# Nanobody variants against a penicillin-binding C-terminal domain

The target is a penicillin-binding C-terminal domain-containing protein from unclassified Elusimicrobiota, and the sequence used may be just one domain of it.

Target: MLKLANRKTAPKTAAKTKTTAVLTPDYVVLDYPKNLEPITARHYAVRVGSCDCVGMDLSIDDQPWQPCRWAVGYWWFDWNNFAPGTHQLVARMHKSNGDYVLSKRRRCKVV

Starting nanobody (VHH): QVQLQESGGGLVQPGGSLRLSCAASGTGARLYLAGWYRQAPGKERELVASISRGGKPYYAESVEGRFTISRDNVKNTLYLQMNSLKPEDTAMYYCRDFTTESWGQGTQVTVSS

The two are predicted to dock like this:
Amino acid sequence: MLKLANRKTAPKTAAKTKTTAVLTPDYVVLDYPKNLEPITARHYAVRVGSCDCVGMDLSIDDQPWQPCRWAVGYWWFDWNNFAPGTHQLVARMHKSNGDYVLSKRRRCKVV
Amino acid sequence: QVQLQESGGGLVQPGGSLRLSCAASGTGARLYLAGWYRQAPGKERELVASISRGGKPYYAESVEGRFTISRDNVKNTLYLQMNSLKPEDTAMYYCRDFTTESWGQGTQVTVSS
């Protein structure tokens, strides 16, 4: 039985994007932090770039998804209270049809 | 730990109206990106309406113009106003919080003359 909205497969291998052929490929990318960026501040504004979408979530270190906010042309997550060491971030872009696309995993280092 | 509870279903005549509610409770339940699905017997569960983080609604073609999704961020409650109901709207209706991937238990809507 095919599941509606194709919630899908676990682990989130939504590689089978249900994108309609709107001539613009779906994309989602962590703009900041950059790969292996050293983070020395007490808090950090994570920025996610994407095509048009209906919502954005962020997972840090494989923890439960948390919503991003939309502002000034980008999706943001105000990250604080993080431990020192290397962290991994993944963004999840939601589409109006109920499907989603995952960004590539981004690593950064809190000093 | 997130709980979603739907209410407002029932039996209604064709052309009638119902208003569904979905109350979110528990840690992390906010309905920032949420929607309503329905599943009729023998059919796949389908997305009926969703509302974006910014409040923009989206509708399946079969319900556009008849259904209205809305959200009360203070009460953490999602609504579906269903007008001009038809027998083909008969289904179990489910609330979903897309961020937490939570589902409610469903509320039955039956449209019958």

The site combines strand residues, including the target's V54, D57, R92 and H94, with loops at W65–C68 and S96–N97. Numbering runs sequentially along each chain, without an antibody scheme. All structures and binding effects here come from calculation, not experiment.

Every replacement is in the binder, and each variant is built on the current lead, which at first is the starting nanobody.

## Y32F

The binder's Y32, in CDR1, rests against the target's P67. Swapping in phenylalanine is predicted to leave a weaker binder. The variant finds no reliable placement on the target. Only a hydroxyl has been removed, and the proline contact does not explain why that should matter.

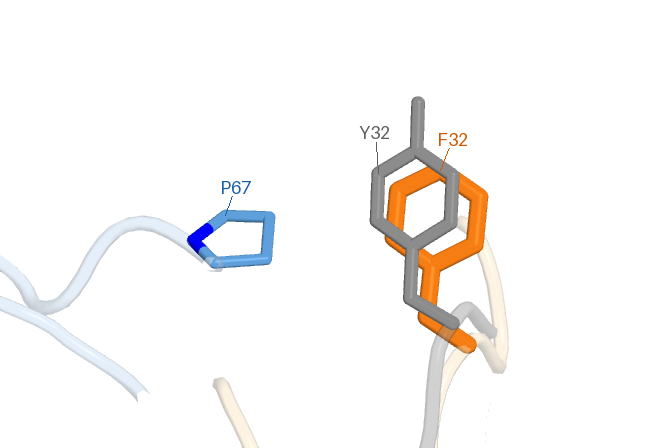
Y32F beside the target's P67, with the old side chain gray, the new one orange and target residues blue. These views use one predicted model apiece and draw its polar contacts as dashes; the text goes by what most predictions agree on, which may be fewer bonds.

## S52Y and E101Y

S52 in CDR2 lies against the target's V54, while E101 in CDR3 forms a salt bridge with the target's R92. Compared with the current lead, the double tyrosine variant shows a large loss of predicted affinity. Its docking is uncertain. Crowding at 52 and loss of the charge at 101 are both plausible causes, inseparable here.

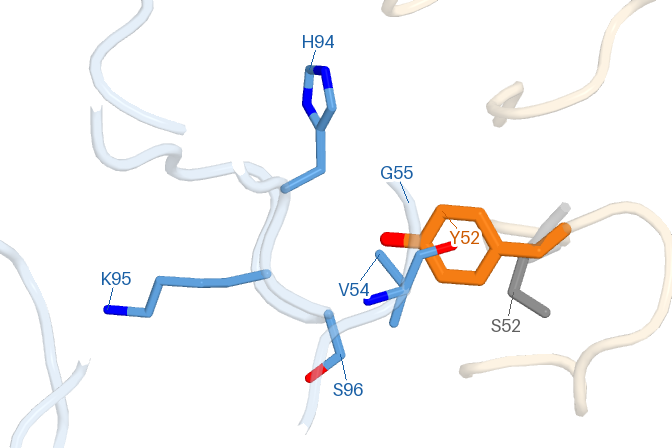
S52Y laid onto the earlier design's pose, with the target's V54, G55 and H94–S96.

## S52F and R96M

This variant changes S52, the neighbor of the target's V54, along with R96, a CDR3 residue with no consistent target contact. Think of the pair as a major downgrade to modelled binding. No convincing complex emerges. A ring may be too bulky at 52, but the arginine replacement could also contribute.

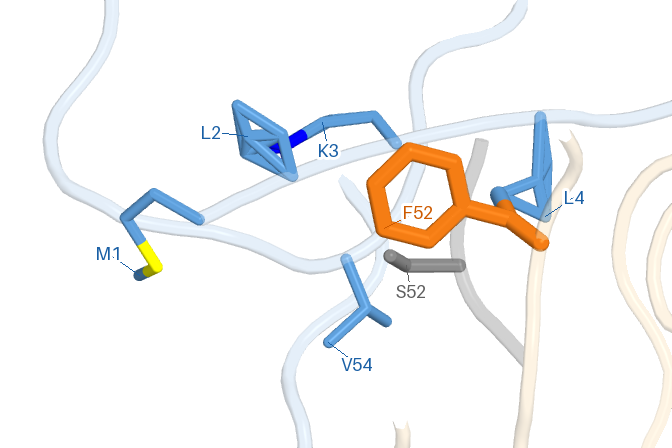
S52F with the target's M1–L4 and V54.

## Y58T

Y58 in CDR2 leans on the target's V54 and S96. For this binder, threonine there greatly hinders predicted binding. The binding mode becomes ill-defined, probably because a short, branched side chain cannot span the surface that the ring covers.

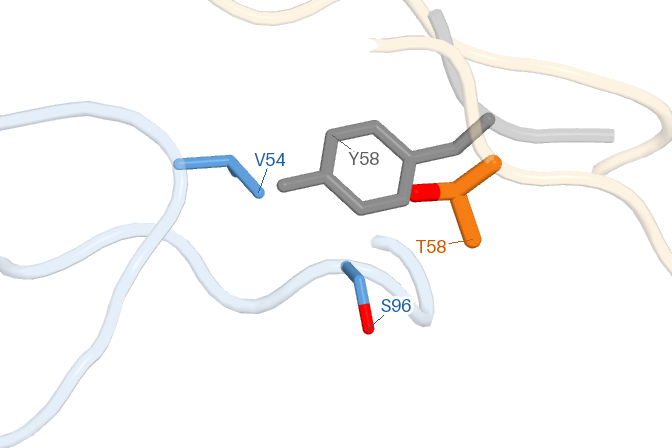
Y58T with the target's V54 and S96.

## R96Q

Here the binder's R96, which has no lasting hold on the target, is replaced alone. After R96Q, computed affinity falls below the current lead's. Glutamine makes no regular contact either, yet the nanobody sits differently. The arginine may support CDR3 from within, though the contacts cannot show that.

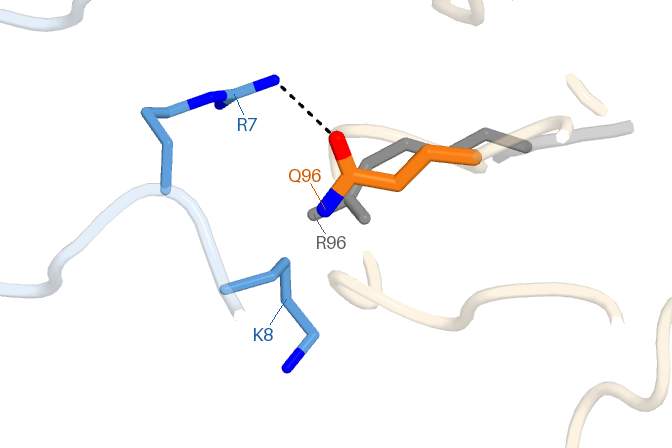
R96Q with the target's R7 and K8.

## G54F

The binder's G54, in CDR2, has no side chain and no persistent target contact. The variant carrying phenylalanine is predicted to outperform the current lead. The nanobody adjusts its position, and the new ring settles against the target's W70 and W75. Covering these tryptophans with another aromatic group is the likely gain. G54F is carried forward.

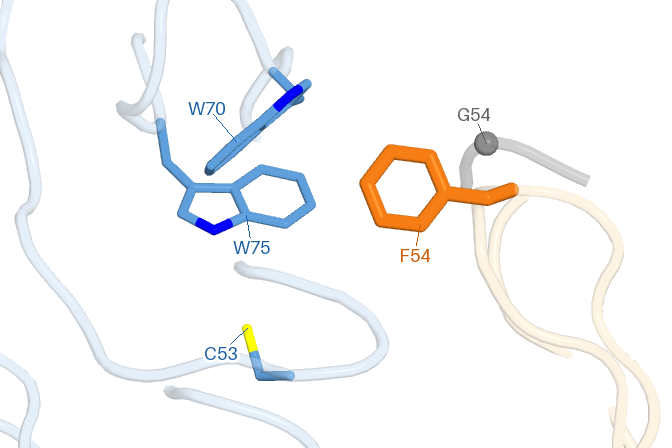
G54F with the target's C53, W70 and W75.

## E101V

In the current lead, E101 both lies against the target's R92 and pairs with its charge. Swapping in valine is expected to leave a much weaker binder. The complex cannot be modelled with confidence. Valine is short and uncharged, so this single replacement suggests that the salt bridge matters in this lead.

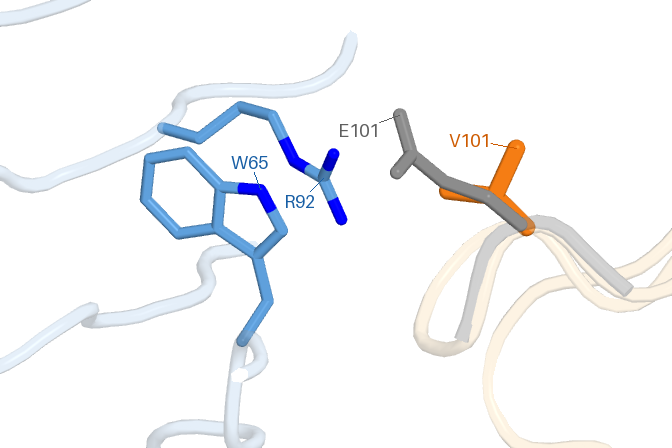
E101V with the target's W65 and R92.

## F54A and E101Y

These replacements remove the binder's F54 ring from the target's W70 and W75, and its E101 carboxylate from the target's R92. Relative to the current lead, the variant suffers a steep drop in computed affinity. It has no dependable docking position. Both losses probably count, but their shares are unknown.

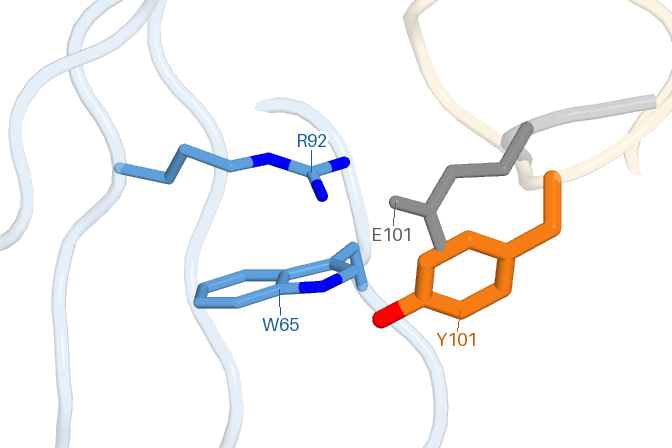
E101Y laid onto the earlier design's pose, with the target's W65 and R92.

## L33F

L33 in CDR1 nestles against the target's V54 and H94. Think of phenylalanine here as a severe downgrade to predicted binding. No well-defined complex results. The space probably suits leucine, with too little room for a larger, rigid ring.

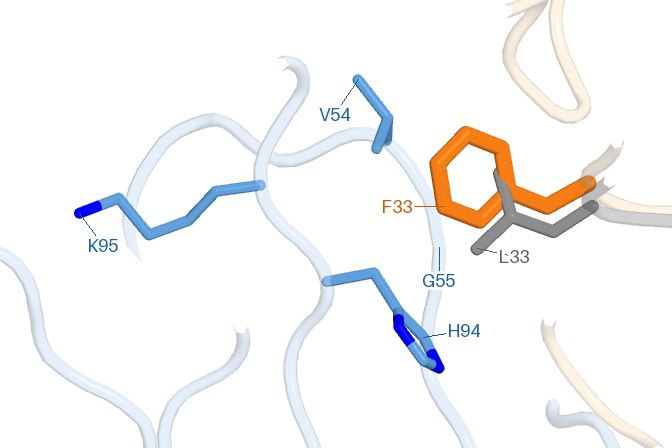
L33F with the target's V54, G55, H94 and K95.

## P57T

The binder's P57, in CDR2, makes no sustained contact with the target. For this binder, P57T hinders modelled binding. Threonine does not engage the target either, but the binder's R53 loses its main-chain hydrogen bond to the target's V54 and its contact with W75. Proline restricts the backbone, so it probably holds CDR2 in a useful shape.

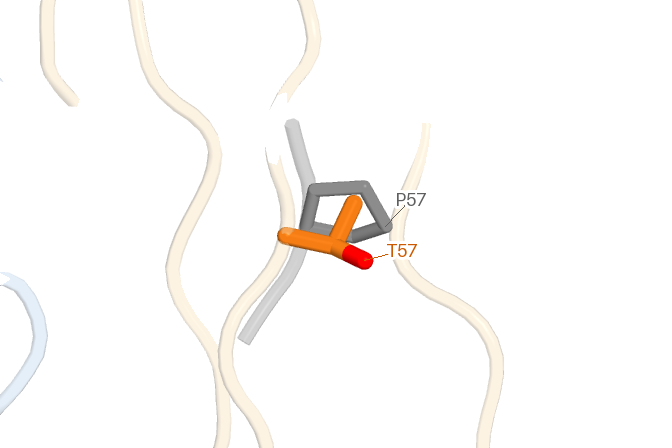
P57T, with no target residue close enough to be drawn.

## T99S

T99 in CDR3 hydrogen-bonds to the target's D57, fits against D57, W65, Q66 and P67, and bonds through its backbone to R92. After T99S, predicted affinity lies far below the current lead's. Serine keeps only the backbone bond, and the nanobody moves. The binder's F98 loses its own backbone bond to the target's R92, and E101 no longer rests against that arginine. In this background, threonine's methyl group seems to help seat the loop.

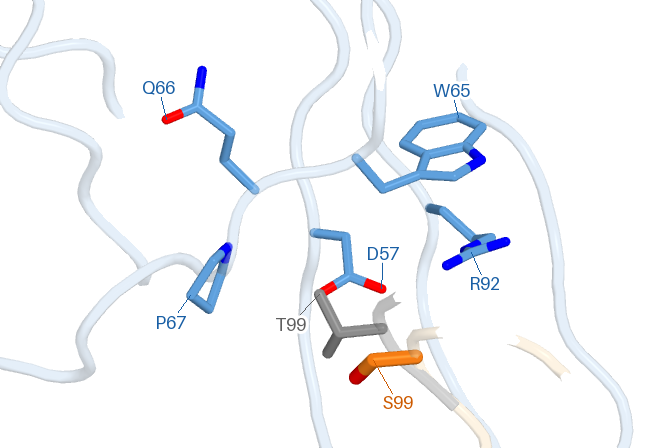
T99S with the target's D57, W65–P67 and R92.

## R53M

The binder's R53, in CDR2, makes a main-chain hydrogen bond with the target's V54, bonds to the backbone of C68 and touches W75. The methionine variant outperforms the current lead in computed binding. It gives up the C68 bond but keeps the one to V54, and lies against the target's G55, P67 and W75. A flexible, uncharged side chain probably suits this largely nonpolar patch better. R53M joins G54F in the lead.

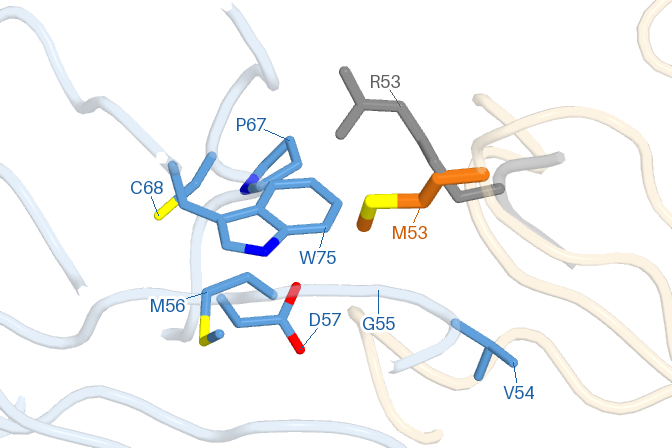
R53M with the target's V54–D57, P67, C68 and W75.

## S50R and S52A

In CDR2, S50 only grazes the target's S96, and S52 meets its V54. Swapping in arginine and alanine is predicted to leave a far weaker binder. The variant has no trustworthy placement. A long, charged residue may not fit at 50, though losing the hydroxyl at 52 could matter too.

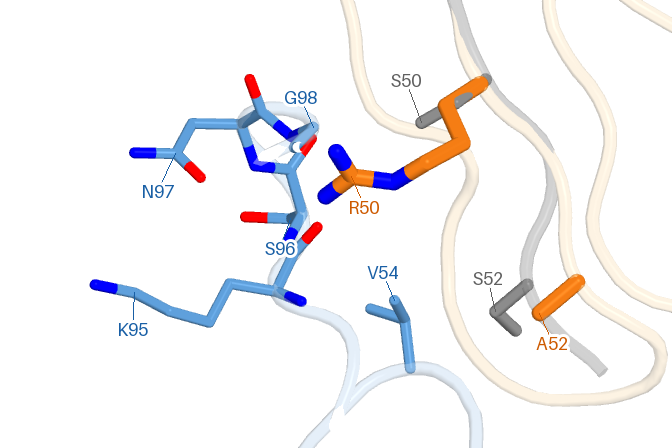
S50R and S52A laid onto the earlier design's pose, with the target's V54 and K95–G98.

## F98W

The binder's F98, in CDR3, touches the target's G98 and bonds through its backbone to R92. Compared with the current lead, the tryptophan variant shows a large loss of modelled affinity.

The indole reaches the target's V54, H94 and G98, but the R92 bond disappears and the nanobody is displaced. CDR2 gains hydrogen bonds to the target's D52, C53 and S96, while CDR1 loses its hold, with Y32 leaving the target's P67 and L33 leaving V54 and H94. In this setting, the larger ring appears to gain its contacts at L33's expense.

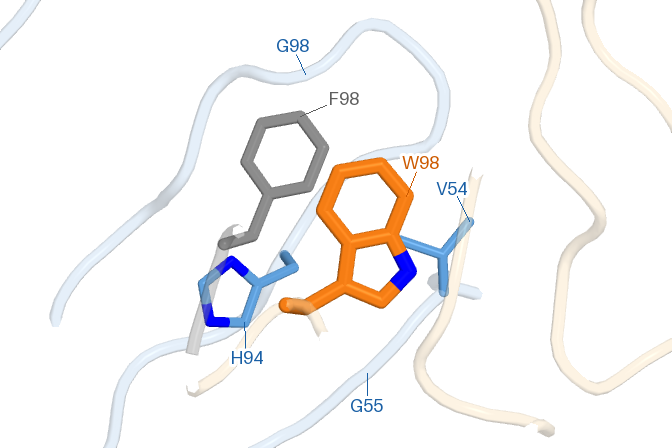
F98W with the target's V54, G55, H94 and G98.

## T99S with M53 present

In the current lead, T99 still hydrogen-bonds to the target's D57 and R92 and fits against D57, W65 and Q66. Think of serine this time as roughly neutral for predicted binding.

Again it keeps only the backbone bond to R92, and the nanobody moves, costing the binder's F98 and E101 their bonds to that arginine. Now, however, the binder's Y32 touches and hydrogen-bonds to the target's D57, and its R30 reaches P67. CDR1 seems to compensate, so the price of a replacement depends on its background.

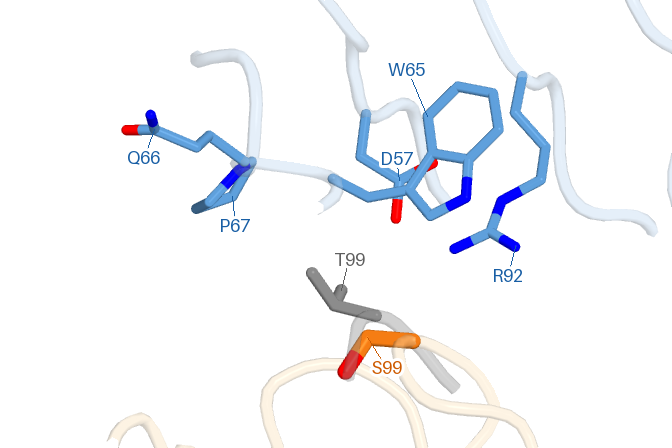
T99S with the target's D57, W65–P67 and R92.

## S52W

S52, beside the target's V54, is now replaced alone. For this binder, tryptophan strongly hinders computed binding. The ring finds the target's G55, P67, C68 and W75, but the nanobody is repositioned. The binder's L33 leaves the target's V54, and M53 loses both its bond to V54 and its contact with G55. Bulk at 52 probably pries CDR2 off the strand, which also fits the tyrosine and phenylalanine variants.

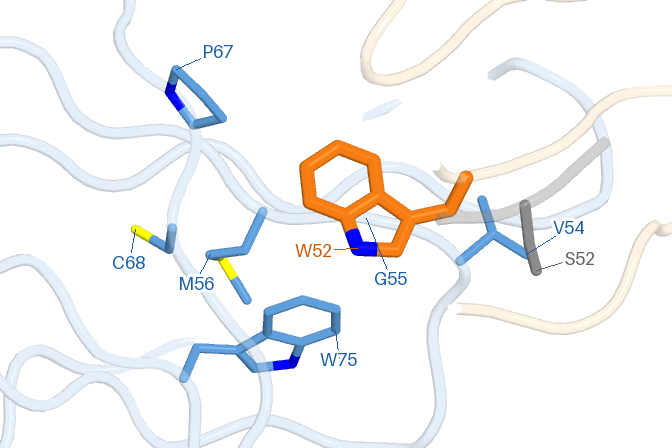
S52W with the target's V54–M56, P67, C68 and W75.

## S50D

The binder's S50 makes only glancing contact with the target's S96. After S50D, expected affinity drops far below the current lead's. No clear binding mode is found. Together with the arginine variant, this suggests that charge is poorly accommodated here, perhaps because it would be partly buried.

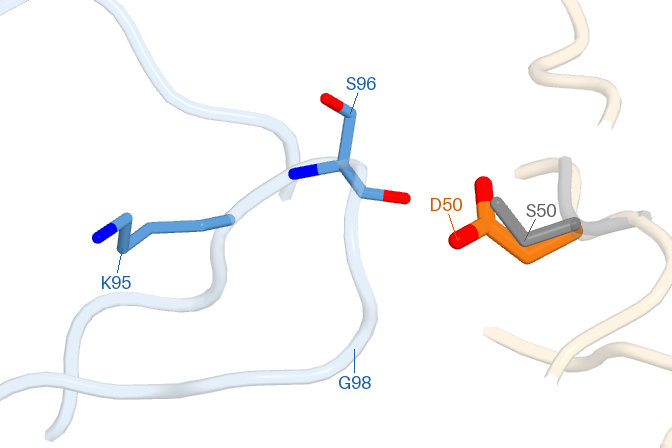
S50D laid onto the earlier design's pose, with the target's K95, S96 and G98.

## S50P and F98W

This pair changes the binder's S50, at the edge of the target's S96, and its F98, which meets the target's G98 and R92. The double variant is predicted to outperform the current lead.

P50 still just brushes the target's S96. W98 covers the target's V54, H94 and G98, now keeping the backbone bond to R92. The CDR1 contacts survive, although M53 slips off the target's P67. Since F98W alone fares badly on the same lead, proline appears to let the indole fit, perhaps by reshaping the base of CDR2. S50P is never tried alone, so the gain belongs to the pair, and both are kept.

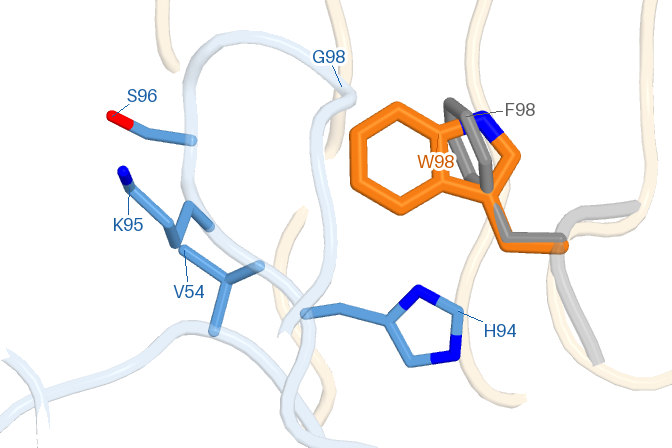
F98W with the old binder laid onto the new pose, beside the target's V54, H94–S96 and G98.

## What this target wants from a binder

The best design overall carries S50P, R53M, G54F and F98W. It is predicted to bind far better than the starting nanobody, with a confidently modelled interface.

Final nanobody: QVQLQESGGGLVQPGGSLRLSCAASGTGARLYLAGWYRQAPGKERELVAPISMFGKPYYAESVEGRFTISRDNVKNTLYLQMNSLKPEDTAMYYCRDWTTESWGQGTQVTVSS

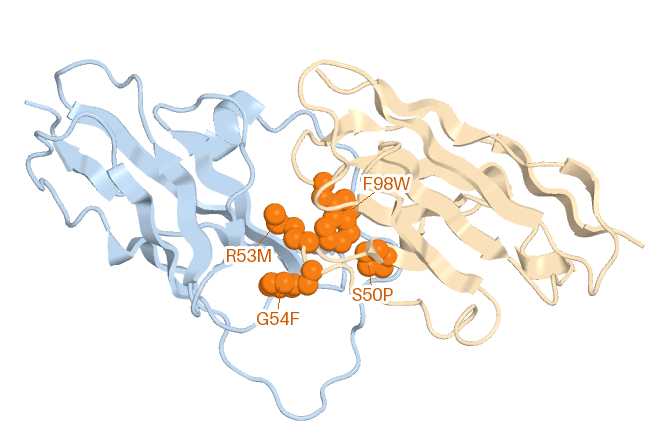
The whole final complex, with the target pale blue, the binder pale orange and side chains that differ from the start as orange spheres.

The predictions favor a closely fitted, largely nonpolar surface around the target's V54, supplied by the binder's L33, a small S52 and an aromatic Y58. They also favor W98 there, provided P50 accompanies it. The target's W70 and W75 suit an aromatic ring at binder position 54, with methionine at 53 lying against W75 and preserving the main-chain bond to V54.

On the polar side, the models favor an acidic E101 opposite the target's R92, and backbone bonds to that arginine from binder positions 98 and 99. T99, bonded to the target's D57, is the safer choice, since serine matches it in only one background. Tyrosine is preferred at binder position 32, against the target's P67, and the binder's P57 and R96 are worth keeping despite their lack of direct contact.

The predictions argue against large rings at binder positions 33 and 52, charge at 50, a short side chain at 58 and nonpolar replacements at 101. Added contacts appear to help only when the existing ones on the target's V54 are largely preserved.